# Side-chain replacements in a nanobody against a DUF5666 protein

The target is a DUF5666 domain-containing protein from Terriglobia: MKIKTLGLAILLAAGFLASSATADQPKSYRITIGAVSKVGQAELQPGEYRLVVDEPKVRFIEQKSGKSVELDAKVESGDRKFDSTEIRSAQVDGASQIREIRIGGTKTRIAFD

The starting binder is a nanobody: QVQLQESGGGLVQAGGSLRLSCAASGTTVSTNDMGWYRQAPGKEREFVATIFSRGFTFYADSVKGRFTISRDNAKNTVYLQMNSLKPEDTAVYYCAVRPPGGSASSPSDDYWGQGTQVTVSS

Predicted starting complex, target first:
């Protein structure tokens, strides 16, 4: 039995077992934001982030502060693994707006409106 | 009015354990992101651990594997179990709540407790 599904059910139903056993966490990835960037309505300062994918939500957690923003995103699987992690942005009204993040070493692509 | 009250701090030998508690009122721990932060003398406040409203957790690299954040929703209380304590863990520990909003904000926008002192002697 895979722990991630049963572990979450046990955690919700019995709490105690999940705190004494390793429960599955959403997948997360380290990313570096190199310049002030917007995602959705939030603004991210440059720094190291943990990107937590908990569909349909994605959360950017700033490593230094533990502060975060959460927003809807589309998580899609591509045909091939990406060679490296890439943050793709567009210029909108003079600001960098994050549109897509590709996770290096995986087929995972995260798209934002 | 949101209020957070930390307790459980004290003096402990290196290698020892402590459990901190954060009792909340005026907010609900299960529907908010709840966190622990710490500040050593002369240093900036640093992130320790978060338990998110949906139940998953996140830790600073310096405490991962030694500290565990948890909550008791019936008691509206968040805990920090600190094991294998080191002198560098010495700090005032603060509980914080970030209401849902989806926007990054400065630390002054969060609600903070009064803090509880943890001192780890070598």
């Amino acid at each position: 039995m895979k722990i991630k599904t049963l572990g979450l059910a046990i955690l919700l139903a019995a709490g105690f077992l999940a705190s004494s056993a390793t429960a599955d966490q959403p997948k997360s990835y380290r990313i570096t934001i190199g310049a002030v960037s917007k995602v959705g309505q939030a603004e991210l300062q440059p720094g190291e982030y943990r990107l937590v994918v908990d569909e349909p939500k994605v959360r950017f957690i700033e490593q230094k502060s533990g502060k975060s923003v959460e927003l809807d995103a589309k998580v899609e699987s591509g045909d091939r693994k990406f060679d490296s992690t890439e943050i793709r942005s567009a210029q909108v009204d003079g600001a960098s707006q994050i549109r897509e993040i590709r996770i290096g070493g995986t087929k995972t692509r995260i798209a934002f409106d | 009015q949101v209020q957070l009250q930390e307790s459980g701090g004290g003096l402990v030998q290196a290698g020892g354990s402590l459990r901190l508690s954060c009792a909340a009122s005026g907010t609900t721990v299960s529907t908010n992101d709840m966190g622990w932060y710490r500040q050593a003398p002369g240093k900036e406040r640093e992130f320790v651990a978060t338990i998110f409203s949906r139940g998953f957790t996140f830790y600073a690299d310096s405490v991962k594997g030694r500290f565990t954040i948890s909550r008791d929703n019936a008691k509206n209380t968040v805990y920090l179990q600190m094991n294998s304590l080191k002198p560098e863990d010495t700090a005032v520990y603060y509980c914080a709540v970030r209401p849902p909003g989806g926007s990054a904000s400065s630390p002054s926008d969060d609600y903070w407790g009064q803090g509880t002192q943890v001192t780890v002697s070598s």

The site lies mainly on target strands and adjoining loops. In the binder's CDR2, F52 rests on target R59 and I61, F56 on target P26 and V52, and F58 on target R50 and I61. Binder D33 forms a salt bridge with target R59, and binder R54 with target D54, while CDR3 lies near target K67.

Numbering is sequential along each chain rather than by an antibody scheme. Every structure, gain, loss and neutral effect described here is computed, not measured.

## Round 1: F56D, F58R, G102E and S106G

This variant is predicted to be a far weaker binder than the starting design. It has no reliable pose. Charged groups replace the rings covering target P26, V52 and I61, which plausibly costs nonpolar packing, although the CDR3 replacements may contribute. The starting design remains the current lead.

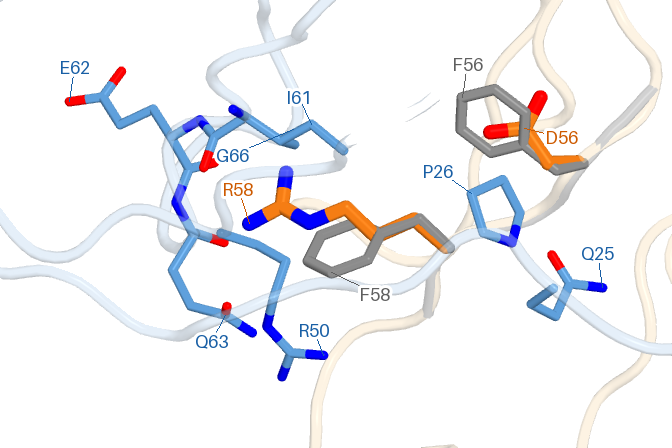
F58R and F56D overlaid on the earlier pose near target P26, R50 and I61, with old side chains gray, new ones orange and target residues blue. These views use one predicted model apiece and draw its polar contacts as dashes; the text follows the consensus of the predictions, so the two can differ.

## Round 2: D33I and R98H

Adding D33I and R98H should make binding far weaker, and neither is kept. The variant cannot be placed with confidence. Histidine might ease the repulsion between binder R98 and target K67, but isoleucine cannot reproduce the aspartate's salt bridge to target R59, a likely cost.

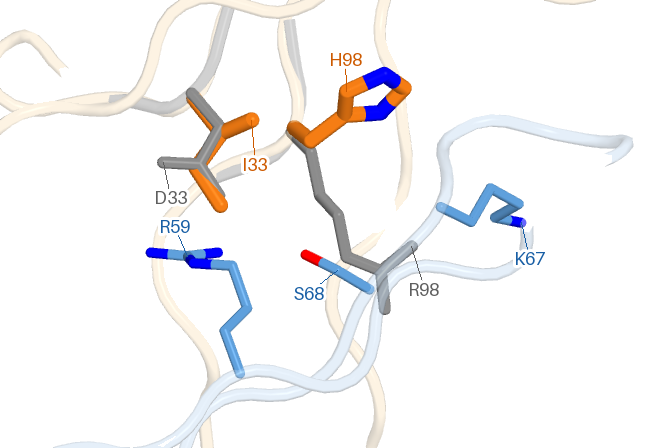
R98H and D33I overlaid on the earlier pose, with target R59, K67 and S68.

## Round 3: F52E

F52E makes predicted binding far weaker and is dropped. No dependable pose emerges, but here the loss belongs to one replacement. Although glutamate could in principle pair with target R59, the surface formed by that arginine and target I61 appears to need a ring more than an opposite charge.

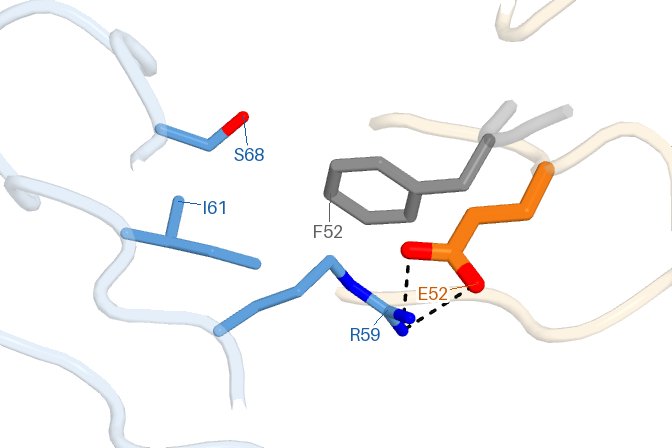
F52E beside target R59, I61 and S68.

## Round 4: P100I and G102R

In the P100I and G102R variant, predicted recognition of the target is better, and it becomes the current lead. Binder I100 grazes target E70, while binder R102 gives up the glycine's faint contact with target V69. Elsewhere, binder D61 gains a hydrogen bond to target Q63. These small shifts do not clearly explain the gain.

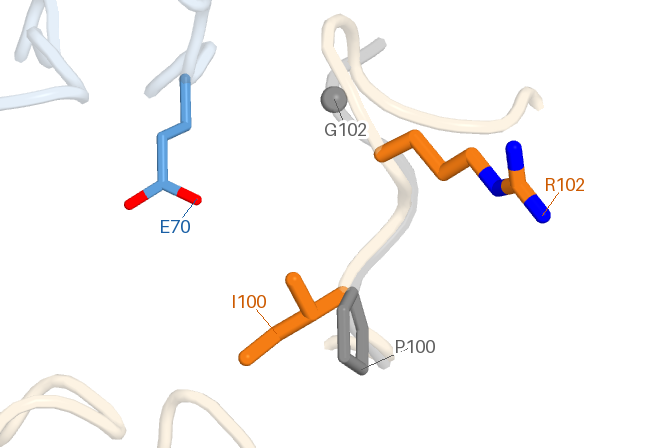
G102R and P100I with target E70, the old binder overlaid on the new pose.

## Round 5: F56Y, F58Y, R98Q and A104V

As a variant of the current lead, this design is predicted to be a stronger binder, and all four replacements carry forward. Binder Y56 preserves the ring's packing and adds a hydrogen bond to target R59, while binder Y58 extends to target G66.

In CDR3, V104 nestles against target Y49, E62, K67 and S68, whereas alanine hardly reached the target. R98Q removes a positive charge near target K67, which may help that lysine form its new salt bridge with binder D110. This round alone cannot divide the credit.

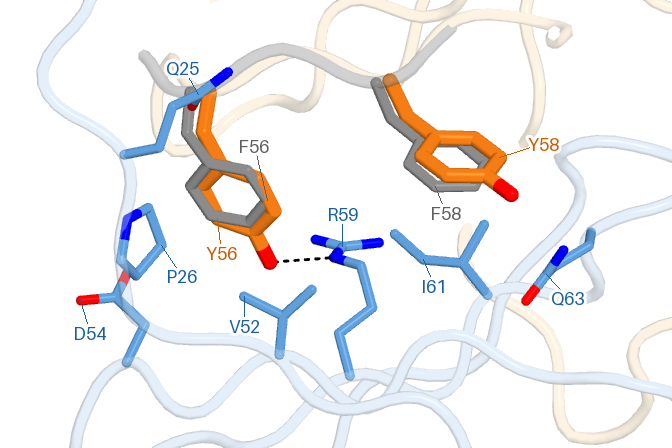
F56Y and F58Y among target P26, V52, R59, I61 and Q63.

## Round 6: D33N and Y56K

Adding D33N and Y56K should weaken binding greatly, so the lead stands. No trustworthy pose is found. Both original residues engage target R59, and neutralizing its salt-bridge partner while putting a positive lysine nearby probably leaves that arginine poorly accommodated.

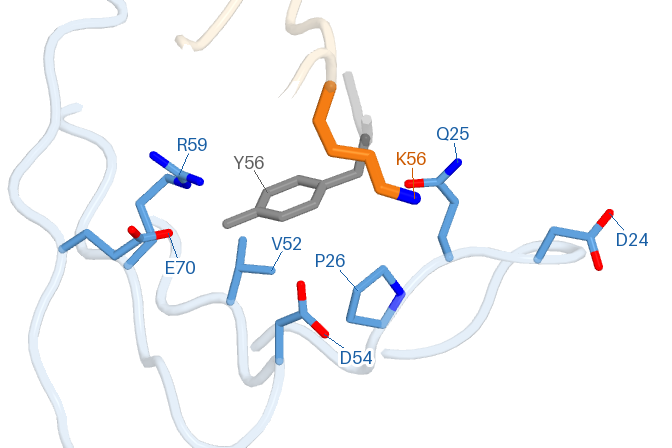
Y56K near target P26, V52, D54 and R59.

## Round 7: S53P

S53P leaves predicted binding about the same and is not adopted. Serine and proline alike only brush target R59. Nearby contacts rearrange: binder D33 gains a hydrogen bond to target S68, while binder R54 loses one to the backbone of target D54. Such exchanges may roughly cancel.

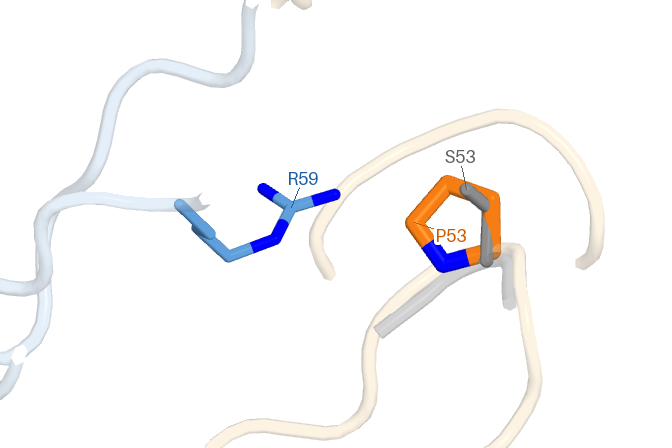
S53P beside target R59.

## Round 8: F52L, R54S, Y56N and T57K

In this variant, predicted recognition is far poorer, and the lead is unchanged. The pose is uncertain. The replacements remove the rings flanking target R59, the arginine paired with target D54 and the threonine bonded to target Q25, so no single loss can be blamed.

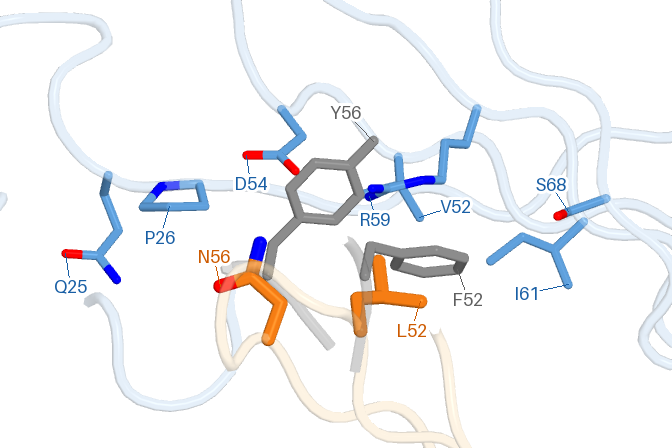
Y56N and F52L with target P26, V52, R59 and I61.

## Round 9: Y56D and Y58M

This variant is expected to be a far weaker binder than the current lead and is set aside. Binder D56 forms a salt bridge with target R59, but binder D33 loses its own, and the packing on target P26 and V52 disappears. Binder M58 retains most of the tyrosine's contacts. The new charge pair thus seems merely to displace an existing one, at the price of packing.

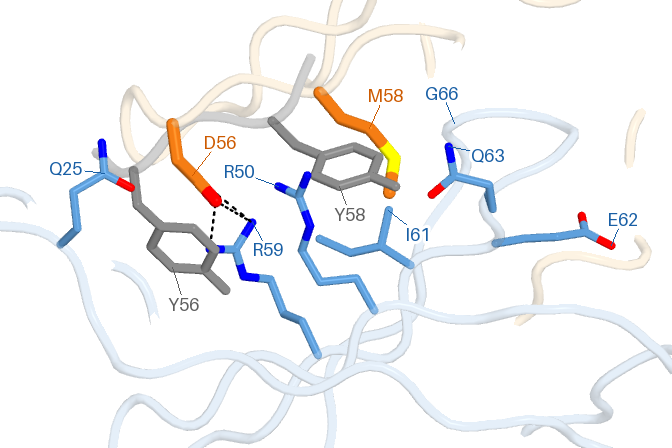
Y58M and Y56D with target R50, R59, I61 and Q63.

## Round 10: T50I and Y56F

Adding T50I and Y56F should make binding weaker, and neither is retained. Binder position 50 skims target G66 with either side chain. Binder F56 still covers target P26, V52 and R59 but lacks the hydroxyl that bonds to the arginine, and binder R54 loses its hydrogen bond to the target backbone. This suggests that the hydroxyl is useful, though T50I may share responsibility.

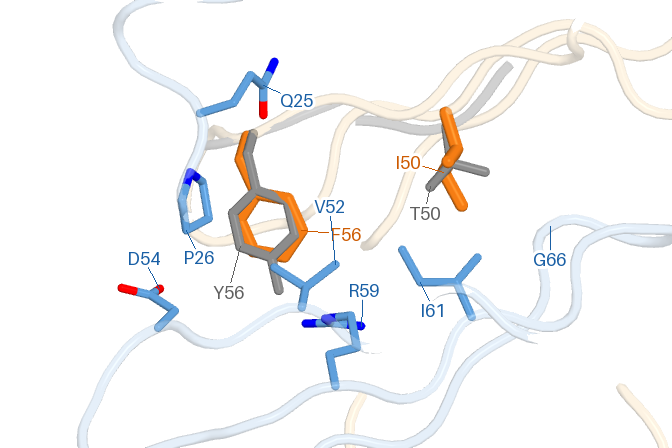
Y56F and T50I with target P26, V52, R59 and G66.

## Round 11: S53N, Y58L, R102K and S103N

Together these replacements make predicted binding far weaker and are discarded. Binder N53 gains a hydrogen bond to target R59, but the smaller binder L58 no longer reaches target Q63 or G66. Binder position 102 trades a backbone hydrogen bond with target E43 for packing against target Q41, and contacts with target D54 thin out. The losses apparently outweigh the additions.

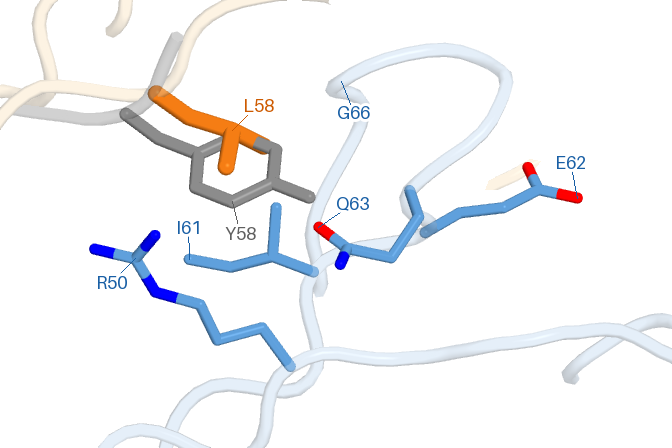
Y58L with target R50, I61, Q63 and G66.

## Round 12: D33N, Q98W, V104Y and P107Y

In this variant, modelled recognition is poorer, so the lead holds. The new CDR3 rings all lie against target K67, and binder Y104 hydrogen-bonds to target Y49. However, target R59 loses both its salt bridge to binder position 33 and its hydrogen bond to binder Y56. Extra CDR3 packing seems unable to compensate.

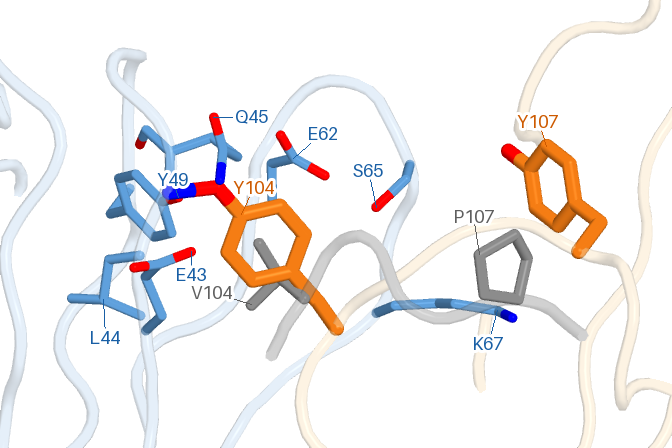
V104Y and P107Y with target L44, Y49, E62 and K67.

## Round 13: F52Y

The F52Y variant is predicted to be a stronger binder and becomes the current lead. The ring stays on target R59 and I61, while the added hydroxyl can reach the backbone of target G66. Because the replacement comes alone and preserves the packing, this new hydrogen bond is the likely source of the gain.

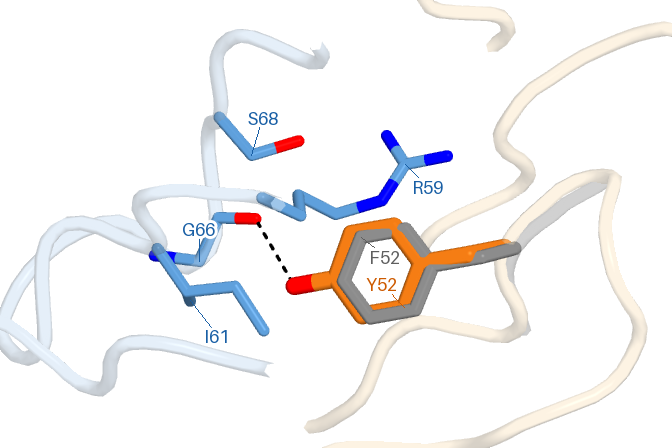
F52Y with target R59, I61 and G66.

## Round 14: Y52E and D110Q

Adding Y52E and D110Q should make binding far weaker, and both are dropped. No convincing pose results. Glutamate again removes the ring at binder position 52, and glutamine cannot maintain the salt bridge to target K67. Round 3 suggests that the glutamate could suffice, leaving the cost of D110Q unknown.

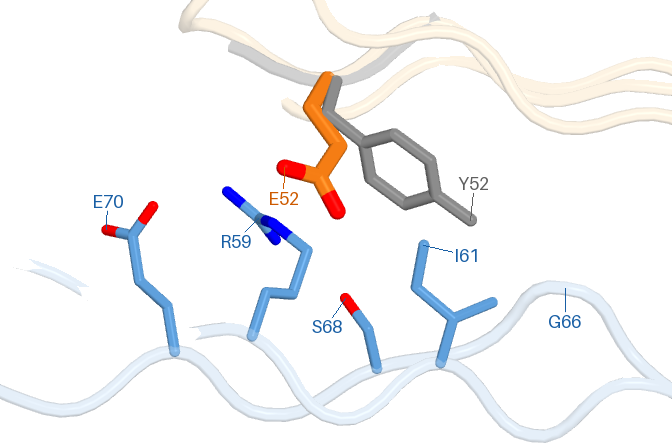
Y52E overlaid on the earlier pose, with target R59, I61 and G66.

## Round 15: Y58F and S103D

Y58F and S103D make essentially no difference to predicted binding, and the lead keeps Y58 and S103. Phenylalanine covers target R50, I61 and Q63 just as tyrosine does, while binder position 103 goes from marginal contact to none that persists. The hydroxyl at binder position 58 therefore looks dispensable.

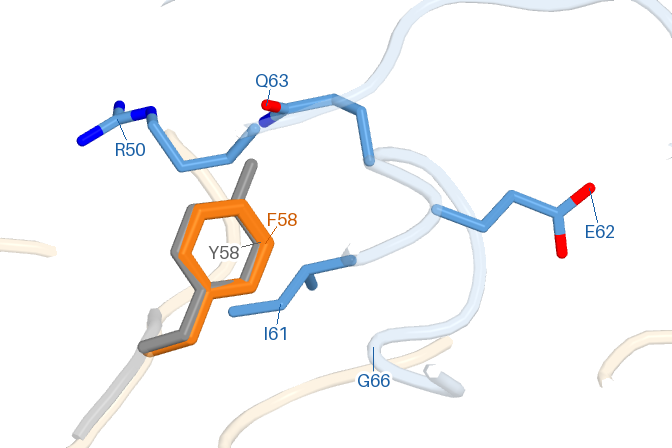
Y58F with target R50, I61 and Q63.

## Round 16: Y52N, Y56F, Y58I and S106N

In this variant, predicted recognition is far poorer, and nothing carries forward. Its placement on the target is unresolved. Binder S106 had little contact to lose, so the likelier causes are the missing rings at binder positions 52 and 58 and the missing hydroxyl at 56.

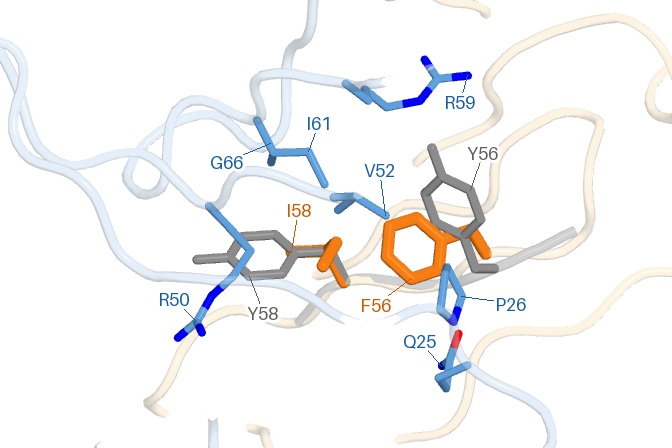
Y56F and Y58I overlaid on the earlier pose, with target P26, R50, R59 and I61.

## Round 17: Y58D

The Y58D variant is predicted to be a far weaker binder than the current lead and is not kept. Aspartate forms a salt bridge with target R50 and still touches target I61, but loses target Q63. Binder D61 pairs with target R30, while binder R54 loses its hydrogen bond to the target backbone and its packing on target K57. Here, added charge pairs appear to be a poor substitute for a broad ring.

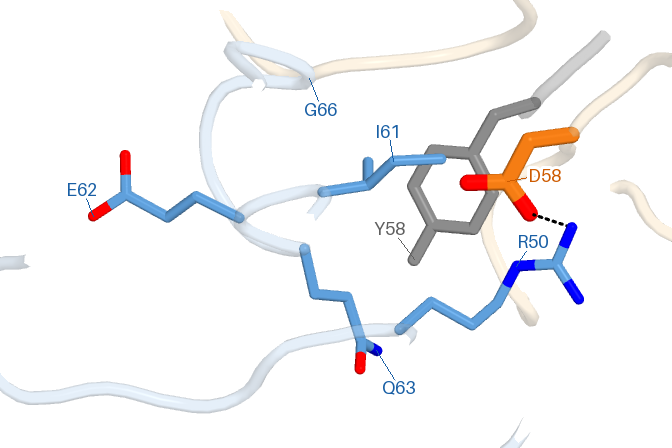
Y58D with target R50, I61 and Q63.

## The design with F52Y, F56Y, F58Y, R98Q, P100I, G102R and A104V

The lead from round 13 is the best overall, with a confidently modelled interface and far better predicted binding than the start: QVQLQESGGGLVQAGGSLRLSCAASGTTVSTNDMGWYRQAPGKEREFVATIYSRGYTYYADSVKGRFTISRDNAKNTVYLQMNSLKPEDTAVYYCAVQPIGRSVSSPSDDYWGQGTQVTVSS

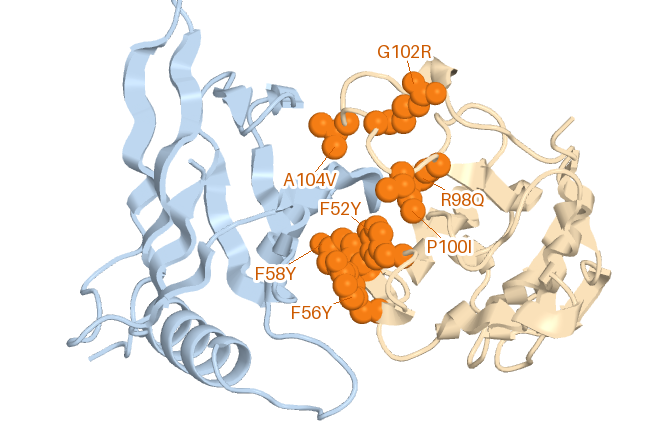
The final complex, with the target pale blue, the binder pale orange and side chains that differ from the start as orange spheres.

## What this target wants from a binder

The predictions favor aromatic rings at binder positions 52, 56 and 58, covering target P26, V52 and I61 and the long side chains of target R50 and R59. Tyrosine is preferred at 52, where it bonds to the backbone of target G66, and probably at 56, where it bonds to target R59. At 58, phenylalanine appears to serve equally well.

Around these rings, the favored designs pair binder D33 with target R59 and binder R54 with target D54. Binder T57 bonds to target Q25, and framework Y37 and F47 meet the target around S65. In CDR3, they combine a nonpolar V104, a neutral Q98 and an acidic D110 near target K67. None of these supporting positions is tested alone.

The predictions argue against trading a CDR2 ring for a charged or smaller side chain, even where a salt bridge results, and against combinations that remove the charge of binder D33. They favor keeping the aromatic packing and adding hydrogen bonds at its edges.